A partly exposed hydrophobic surface poses a double problem: a binder must cover its nonpolar side chains without depriving the neighboring charges and backbone groups of polar partners. The site studied here, on an archaeal PIN domain-containing protein, was such a surface, with aromatic and aliphatic residues lying among lysines and acidic groups on helices and loops. The binder was a nanobody.

Target sequence: MRAVLDTNVFISGIFWKGQASKVISHWKEGKFTLVVSLEIVSEIITVLKDFKIQLPGDMIKEWSDLIVRNSLVVETSEKLNVVRDDQKDNMFIEAAVAGNADYIVSQDNNLLKLKEYRRIKIVSPEDFIGLFE

Starting nanobody sequence: QVQLVESGGGLVQAGGSLRLSCAASGSDEEIAFMGWYRQAPGKQRELVAAINLFGSTYYGDFVKGRFTISRGNAKNTVYLQMNSLSVEDTAVYYCAAISLDFSSDFEDYWGQGTQVTVSS

Co-folded model of the target and the binder:
Amino acid sequence: MRAVLDTNVFISGIFWKGQASKVISHWKEGKFTLVVSLEIVSEIITVLKDFKIQLPGDMIKEWSDLIVRNSLVVETSEKLNVVRDDQKDNMFIEAAVAGNADYIVSQDNNLLKLKEYRRIKIVSPEDFIGLFE
Amino acid sequence: QVQLVESGGGLVQAGGSLRLSCAASGSDEEIAFMGWYRQAPGKQRELVAAINLFGSTYYGDFVKGRFTISRGNAKNTVYLQMNSLSVEDTAVYYCAAISLDFSSDFEDYWGQGTQVTVSS
């Protein structure tokens, strides 16, 4: 099973106990393959660096290394305009297409409203965790 | 609203030890990132130690194995054990935490700080 996580799901999973952190735990346990593009990795790192508290550089490096070493890293060449008003949301769909992902896990209503794109299911963290019961 | 309360600062002779405590209140959830920062007069605030959701610890380069961050038994409590203190460790020590606000923006919380003074 292959899934793309939107950036907010990933970051919330780092900082809060909840459904997003359960998604991150399942990934670290090898229960699904995380699909990322370089653009998604870059956005995660940018968010981590933008805190007013300077996060430990070691912490940011550990997460960056963990993502790259334990994910299917894809190159995206097809530009999509599925979400008209936010090109950043389209990068998750582009990565999911390039990586033949089964799921996109998101809390963003603009992505969730699509429900499905090219057999890729768009689900909440709670619904995604329910697949592993 | 998250509130951070530091304790344990004070005056100590060089070579001595102190234990700082920080407790967070006003949150029903476990705070995943907590840390200690310090600021000496005329210097920028710098990382001393931090601990993440998964228990990994991080230290500023100047620590050189002398300090240890740990979580307490009480929810959202961290300690900083400081050993082999030198005059260069004299600073105000701040507890810090990161929380997610209602608009999905991350917000920093800081304590008022506790003075550590090391005399030779």
């Amino acid at each position: 099973m292959r899934a793309v996580l939107d950036t907010n799901v990933f970051i919330s999973g780092i900082f809060w106990k909840g459904q997003a952190s359960k998604v991150i735990s399942h990934w670290k346990e090898g229960k699904f393959t995380l699909v990322v593009s370089l653009e998604i990795v870059s956005e995660i790192i940018t968010v981590l660096k933008d805190f007013k508290i300077q996060l430990p550089g070691d912490m940011i490096k550990e997460w960056s290394d963990l993502i790259v070493r334990n994910s299917l890293v894809v190159e995206t060449s097809e530009k999509l305009n599925v979400v008209r008003d936010d090109q950043k949301d389209n990068m998750f769909i582009e990565a999911a297409v390039a990586g033949n992902a089964d799921y996109i896990v998101s809390q963003d209503n603009n992505l969730l409203k699509l429900k499905e794109y090219r057999r890729i299911k768009i689900v909440s963290p709670e619904d995604f965790i329910g697949l592993f019961e | 609203q998250v509130q951070l309360v530091e304790s344990g600062g004070g005056l100590v002779q060089a070579g001595g030890s102190l234990r700082l405590s920080c407790a967070a209140s006003g949150s029903d959830e476990e705070i995943a990132f907590m840390g200690w920062y310090r600021q000496a007069p005329g210097k920028q605030r710098e990382l001393v130690a931090a601990i993440n959701l998964f228990g990994s610890t991080y230290y500023g380069d100047f620590v050189k194995g002398r300090f240890t961050i740990s979580r307490g038994n009480a929810k959202n409590t961290v300690y900083l054990q400081m050993n082999s203190l030198s005059v260069e460790d004299t600073a105000v020590y701040y507890c810090a935490a990161i929380s997610l606000d209602f608009s999905s923006d991350f917000e920093d919380y800081w304590g008022q700080g506790t003075q550590v003074t090391v005399s030779s």

All structures and binding outcomes described here were computed predictions, and none was measured. Residues were numbered sequentially along each chain, without an antibody numbering scheme. Each mutant was made from the running best, initially the starting design, and compared with it.

With Phe33 to Trp applied to the binder, predicted binding went down. In CDR1, Phe33 had rested against the target's Phe15, Leu55, Pro56 and Met59. The mutant could not be placed reliably on the target, so its contacts were unknown, although the larger indole may have been too bulky for this patch.

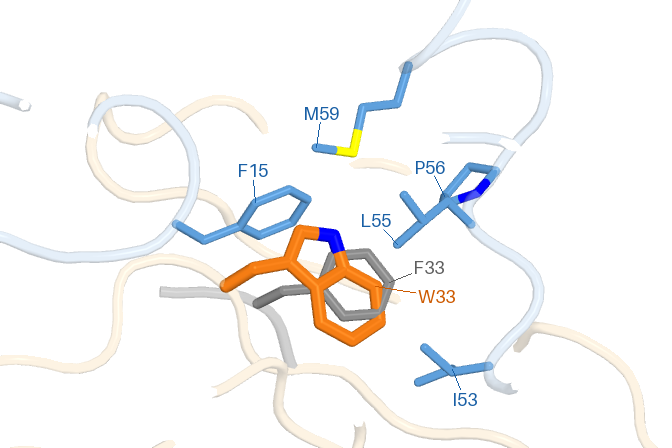
Binder Phe33 to Trp, with the old side chain in gray, the new one in orange, and target Phe15, Ile53, Leu55, Pro56 and Met59 in blue. In every panel, a dashed line is a polar contact in that particular model; some don't hold up in repeat predictions, and the text doesn't count them.

Once Glu30 to Trp was made in CDR1, the binder was predicted to grip the target more loosely than the running best did. Glu30 had lain against target Lys17 and formed a salt bridge with it, which a neutral indole could not do. No dependable pose emerged, leaving it unclear whether lost charge or added bulk mattered more.

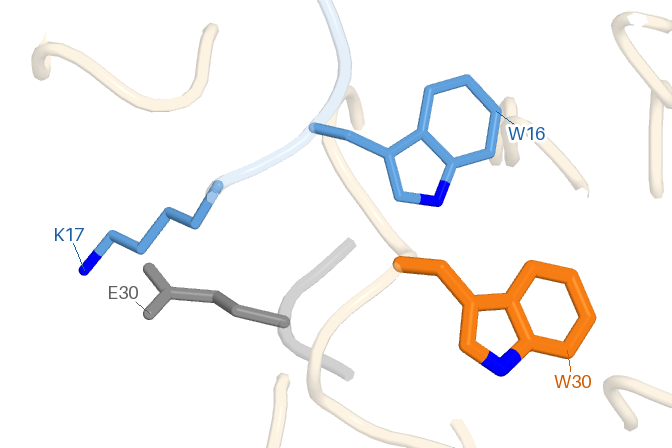
Binder Glu30 to Trp, superimposed on the earlier pose, beside target Trp16 and Lys17.

Following Leu53 to Tyr in CDR2, computed binding was essentially unaltered, and the leucine stayed. The tyrosine preserved the contact with target Lys17 and also reached target Phe15, while binder Glu30 lost its salt bridge. Gain and loss may have cancelled, or the bridge may have contributed little.

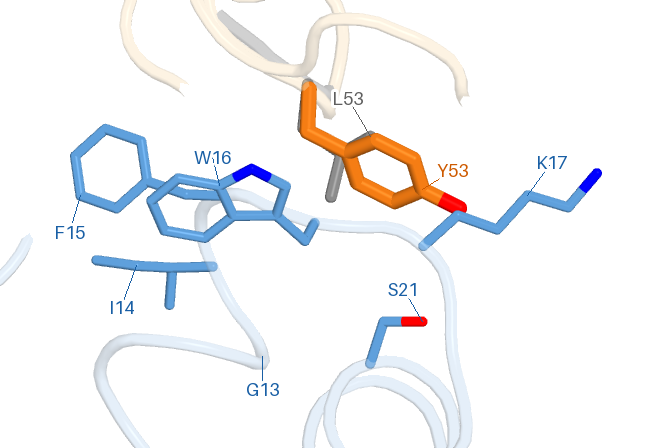
Binder Leu53 to Tyr, with target Gly13 through Lys17 and Ser21.

When Phe33 to Tyr was put into the binder, predicted affinity rose, and this mutant became the running best. The ring still met target Phe15, Leu55, Pro56 and Met59, and binder Leu53 gained a contact with target Ile14. Tyrosine retained the flat six-membered ring suited to this nonpolar patch, but no hydrogen bond appeared for its hydroxyl, so the local contacts did not explain the gain.

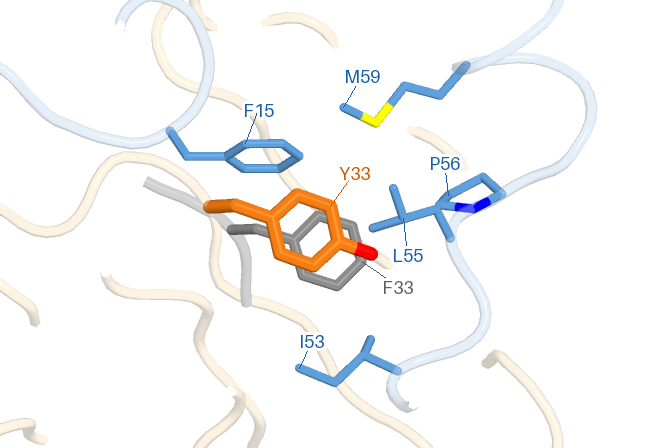
Binder Phe33 to Tyr among target Phe15, Ile53, Leu55, Pro56 and Met59.

Tyr33 to His, when placed in the running best, shifted modelled binding unfavorably. Whereas tyrosine had covered the hydrophobic patch, the histidine mutant had no trustworthy placement. Imidazole is smaller and more polar, and together with the tryptophan result this suggested that aromaticity alone was insufficient here.

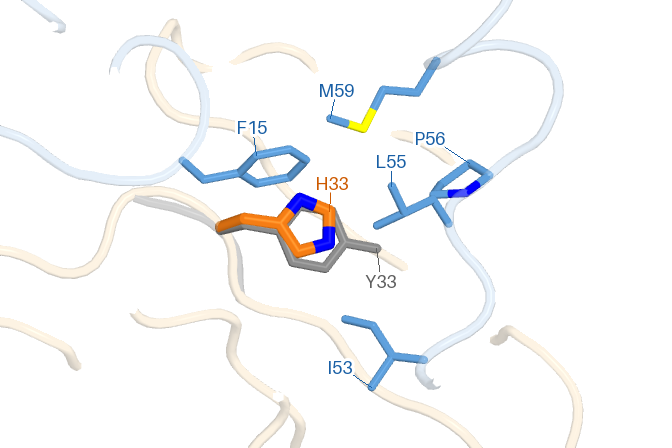
Binder Tyr33 to His, with target Phe15, Ile53, Leu55, Pro56 and Met59.

With Ala32 to Gly applied in CDR1, predicted binding went up, and the replacement was carried forward. Removing the methyl group ended its packing against target Phe15 but preserved the main-chain hydrogen bond to that residue. Elsewhere, binder Phe54 gained target Ile14, while binder Leu100 and Phe106 lost touch with target Ser12 and Val47, respectively. Glycine's conformational freedom may have let the loops settle more comfortably, although the contacts alone gave no clear reason.

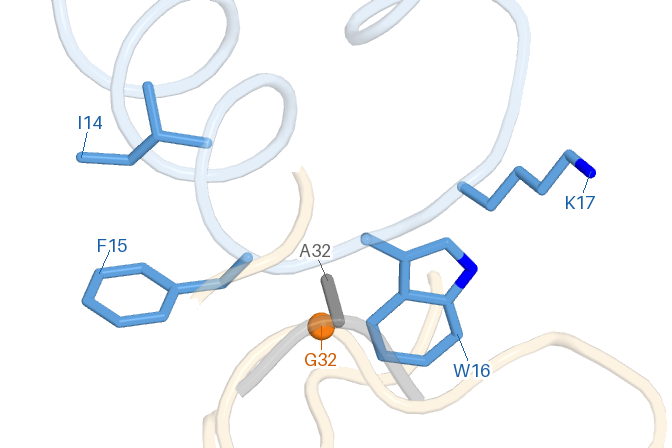
Binder Ala32 to Gly beside target Ile14, Phe15, Trp16 and Lys17.

Once Phe54 to Val was made in CDR2, the binder was expected to hold the target more loosely than the running best did. The phenyl ring had reached target Ile14, Ile24 and Trp63, whereas valine only grazed target Gly13 through Lys17 and Ser21. The pose also shifted: binder Glu29 left target Trp16, and binder Glu30 exchanged its salt bridge to target Lys17 for a backbone hydrogen bond to Trp16. New contacts from binder Tyr37 to target Gln54 and from binder Phe106 to target Trp16 apparently did not repay the lost burial.

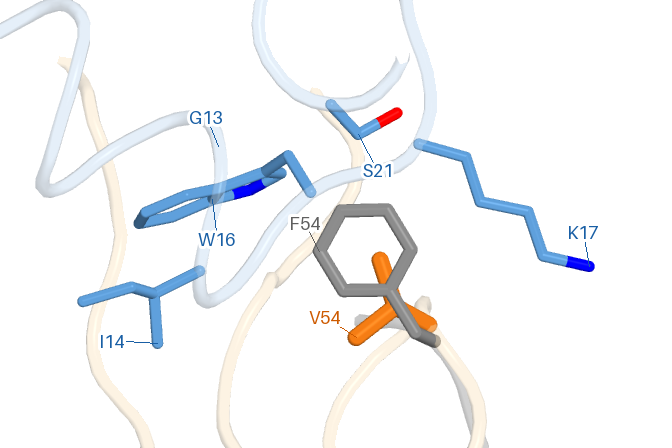
Binder Phe54 to Val, with the old binder superimposed on the new pose, near target Gly13, Ile14, Trp16, Lys17 and Ser21.

Following Asn52 to Thr, Phe54 to Val and Thr57 to Ile in CDR2, together with Leu100 to Met in CDR3, computed binding was enhanced, and all four were carried forward. Binder Asn52 had only brushed target Met59 and Trp63, but Thr52 lay against target Phe15. Val54 gave up the phenyl ring's partners and this time settled against target Phe15, Trp16 and Lys17, while the main chains of binder residues 53 and 54 hydrogen-bonded to that of Phe15. Binder position 57 still made no lasting contact, and Met100 covered target Trp16 as leucine had. Binder Glu29, Glu30 and Tyr37 changed partners as in the preceding mutant. Backbone pairing by CDR2, which can satisfy polar groups as they become buried, plausibly helped, but this mutant could not assign the gain to any one replacement.

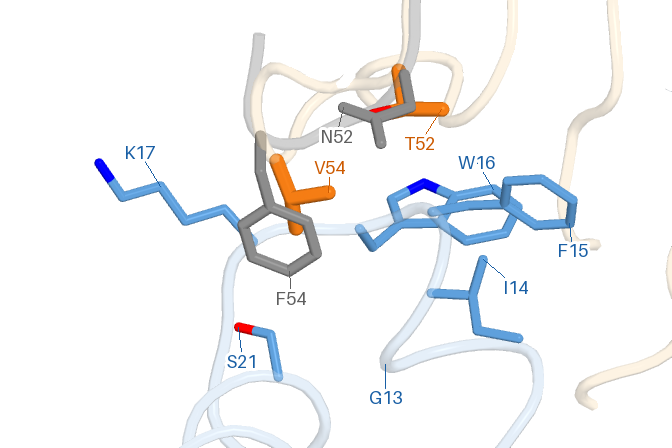
Binder Phe54 to Val and Asn52 to Thr, with the old binder superimposed on the new pose, alongside target Gly13 through Lys17 and Ser21.

When Val54 to Phe was put into this binder, predicted affinity fell. The ring returned to target Ile24 and Trp63, and position 54 lost its backbone bond to target Phe15. CDR1 recovered its earlier contacts, including the salt bridge, while binder Thr52 left Phe15. Valine was therefore preferred in this background, although it had been harmful alone, which implied that its value depended on one or more of the accompanying replacements.

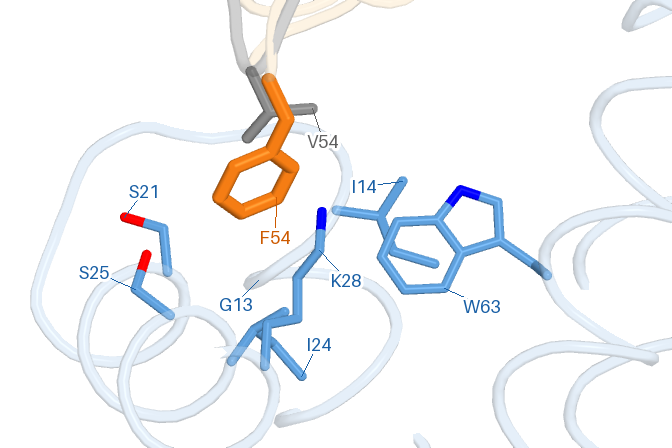
Binder Val54 to Phe, with the old binder superimposed on the new pose, amid target residues including Ile14, Ile24 and Trp63.

Leu53 to Glu, when placed in the running best, shifted modelled binding favorably and was retained. Leucine had touched target Trp16 and paired with the backbone of target Phe15. Glutamate kept those interactions, lay along target Lys17 and hydrogen-bonded to its backbone. Its methylene groups probably preserved the packing while its carboxylate suited the polar, positively charged surroundings, although no salt bridge was seen.

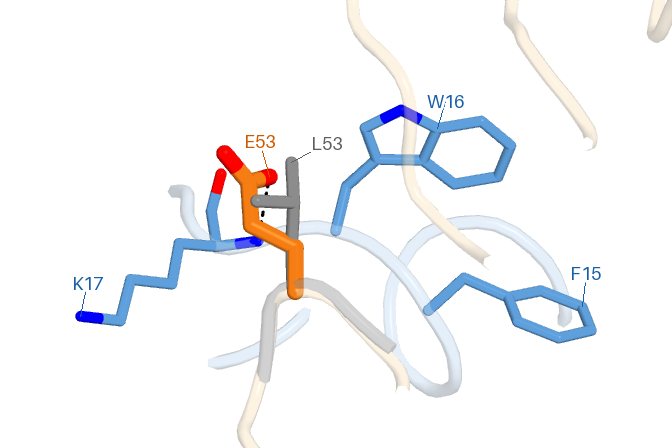
Binder Leu53 to Glu beside target Phe15, Trp16 and Lys17.

With Glu30 to Arg, Val54 to Pro, Ser99 to Ala and Met100 to Glu applied together, predicted binding stayed about flat, and none was kept. Binder Arg30 maintained the backbone bond to target Trp16, added packing against it and bonded to the backbone of target Lys17. Pro54, lacking an amide hydrogen, still touched target Phe15 and Trp16 but lost the backbone pairing and the Lys17 contact. In CDR3, Ala99 skimmed target Trp16 and Glu100 rested on it, like their predecessors. Gains at position 30 may have offset losses at 54, but the effects were not separable.

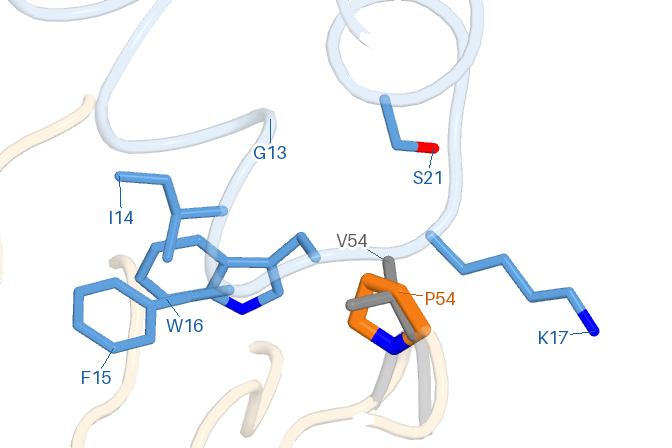
Binder Val54 to Pro, with target Gly13 through Lys17 and Ser21.

Once Thr52 to Ala was made, the binder was predicted to grip about as tightly as the running best, which kept its threonine. Alanine still touched target Phe15, and binder Ile98 gained a contact with target Ile53. The threonine hydroxyl and branching thus appeared dispensable.

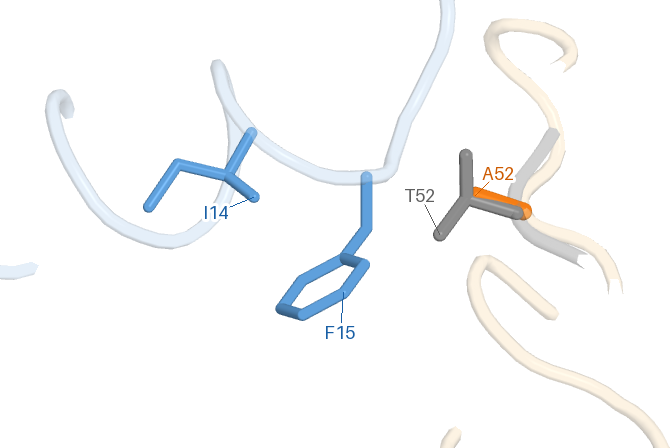
Binder Thr52 to Ala near target Ile14 and Phe15.

Following Glu30 to Trp in this later background, computed binding was effectively unchanged, and glutamate remained. Either residue bonded to target Trp16 through the binder's backbone. The same replacement had been unfavorable in the starting design, but the side chain at position 30 no longer engaged target Lys17, which probably made its identity less important.

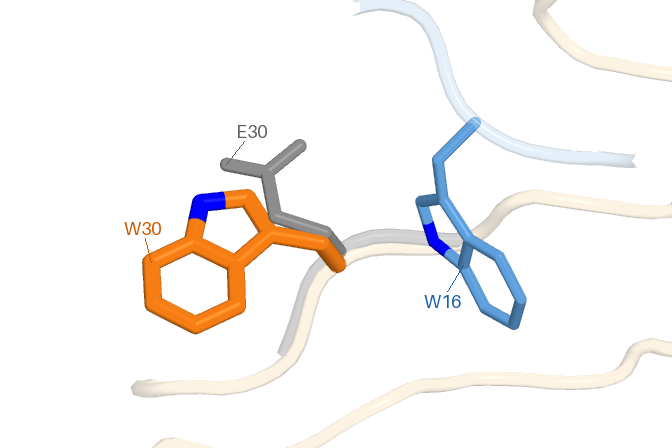
Binder Glu30 to Trp beside target Trp16.

When Tyr33 to Met was put into the binder, predicted affinity fell. Methionine retained target Phe15 and Leu55 but exchanged target Pro56 for Ile53, and new contacts from binder Ile98 to target Trp16 and Ile53 did not compensate. Aromatic rings pack well against proline, and a flexible thioether may have been a poor substitute for that flat face.

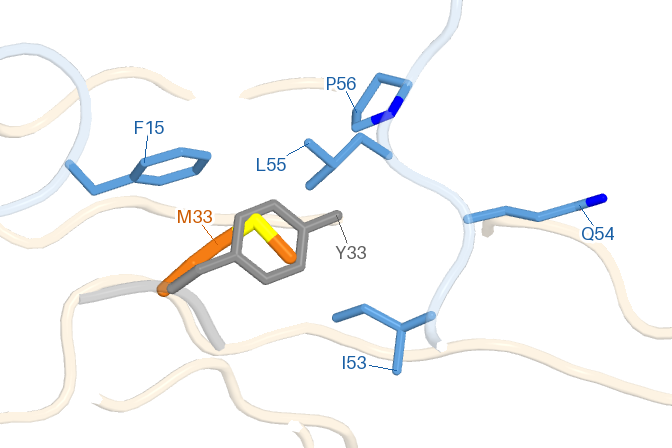
Binder Tyr33 to Met among target Phe15 and Ile53 through Pro56.

Ser56 to Lys in CDR2, with Ser99 to Ala, Met100 to Leu and Ser104 to Gly in CDR3, when placed in the running best, left modelled binding about where it was, and the set was not adopted. Binder Lys56 only just reached target Glu62, where serine had made no stable contact. Ala99 remained at the edge of target Trp16, and Leu100 covered that residue as methionine had. Binder Ser104 had grazed target Asn8 and Gln107, whereas Gly104 formed a backbone hydrogen bond to Asn8. Such peripheral polar contacts compete with water and may have added little.

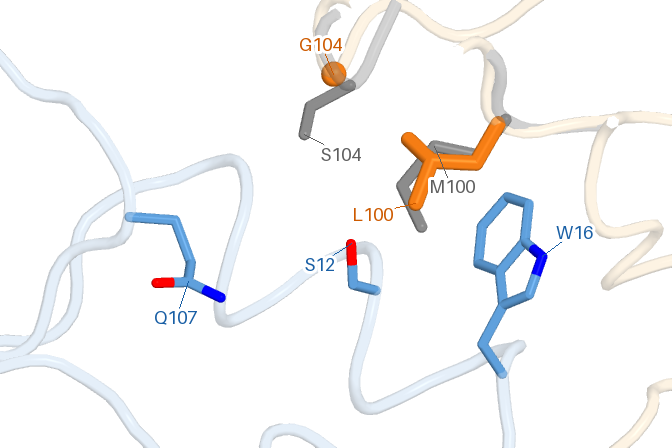
Binder Met100 to Leu and Ser104 to Gly, with target Ser12, Trp16 and Gln107.

The best design overall was therefore the mutant obtained with Leu53 to Glu, which also carried Ala32 to Gly, Phe33 to Tyr, Asn52 to Thr, Phe54 to Val, Thr57 to Ile and Leu100 to Met. Its predicted binding was far better than that of the starting design, and its interface was modelled with confidence.

Final nanobody sequence: QVQLVESGGGLVQAGGSLRLSCAASGSDEEIGYMGWYRQAPGKQRELVAAITEVGSIYYGDFVKGRFTISRGNAKNTVYLQMNSLSVEDTAVYYCAAISMDFSSDFEDYWGQGTQVTVSS

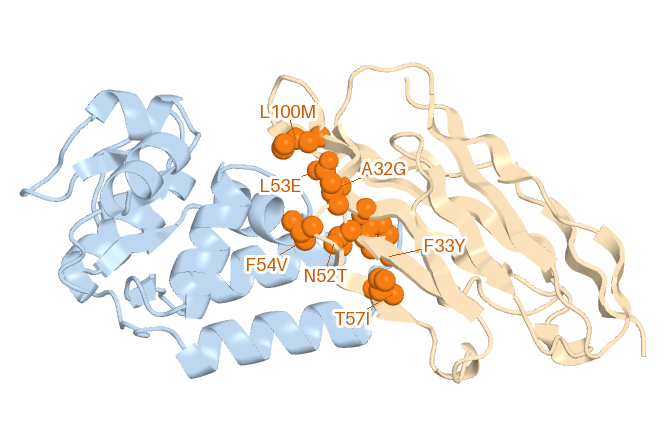
The whole final complex, with the target in pale blue, the binder in pale orange and the side chains that differ from the start as orange spheres.

Taken together, the predictions favored a binder that combined hydrophobic cover with backbone pairing. Binder position 33 needed a six-membered aromatic ring, preferably tyrosine, against target Phe15, Leu55 and Pro56, with glycine preferred to alanine beside it at 32. Along target Phe15 to Lys17, the favored CDR2 had a small residue at 52, glutamate at 53 and valine at 54. Binder Met100 and Phe106 covered target Trp16, while binder Tyr37, Leu47, Tyr58, Ala96, Ile98, Asp108 and Trp110 engaged the target's stretch from Phe51 to Glu62. Of this group only position 100 was varied, always alongside other replacements, and it appeared tolerant, as did position 30 once it bonded through its backbone. The predictions argued against tryptophan, histidine or methionine at 33, against tryptophan at 30 while that side chain still faced target Lys17, and against choosing residue 54 in isolation, since phenylalanine suited the earlier arrangement of CDR2 and valine the later one.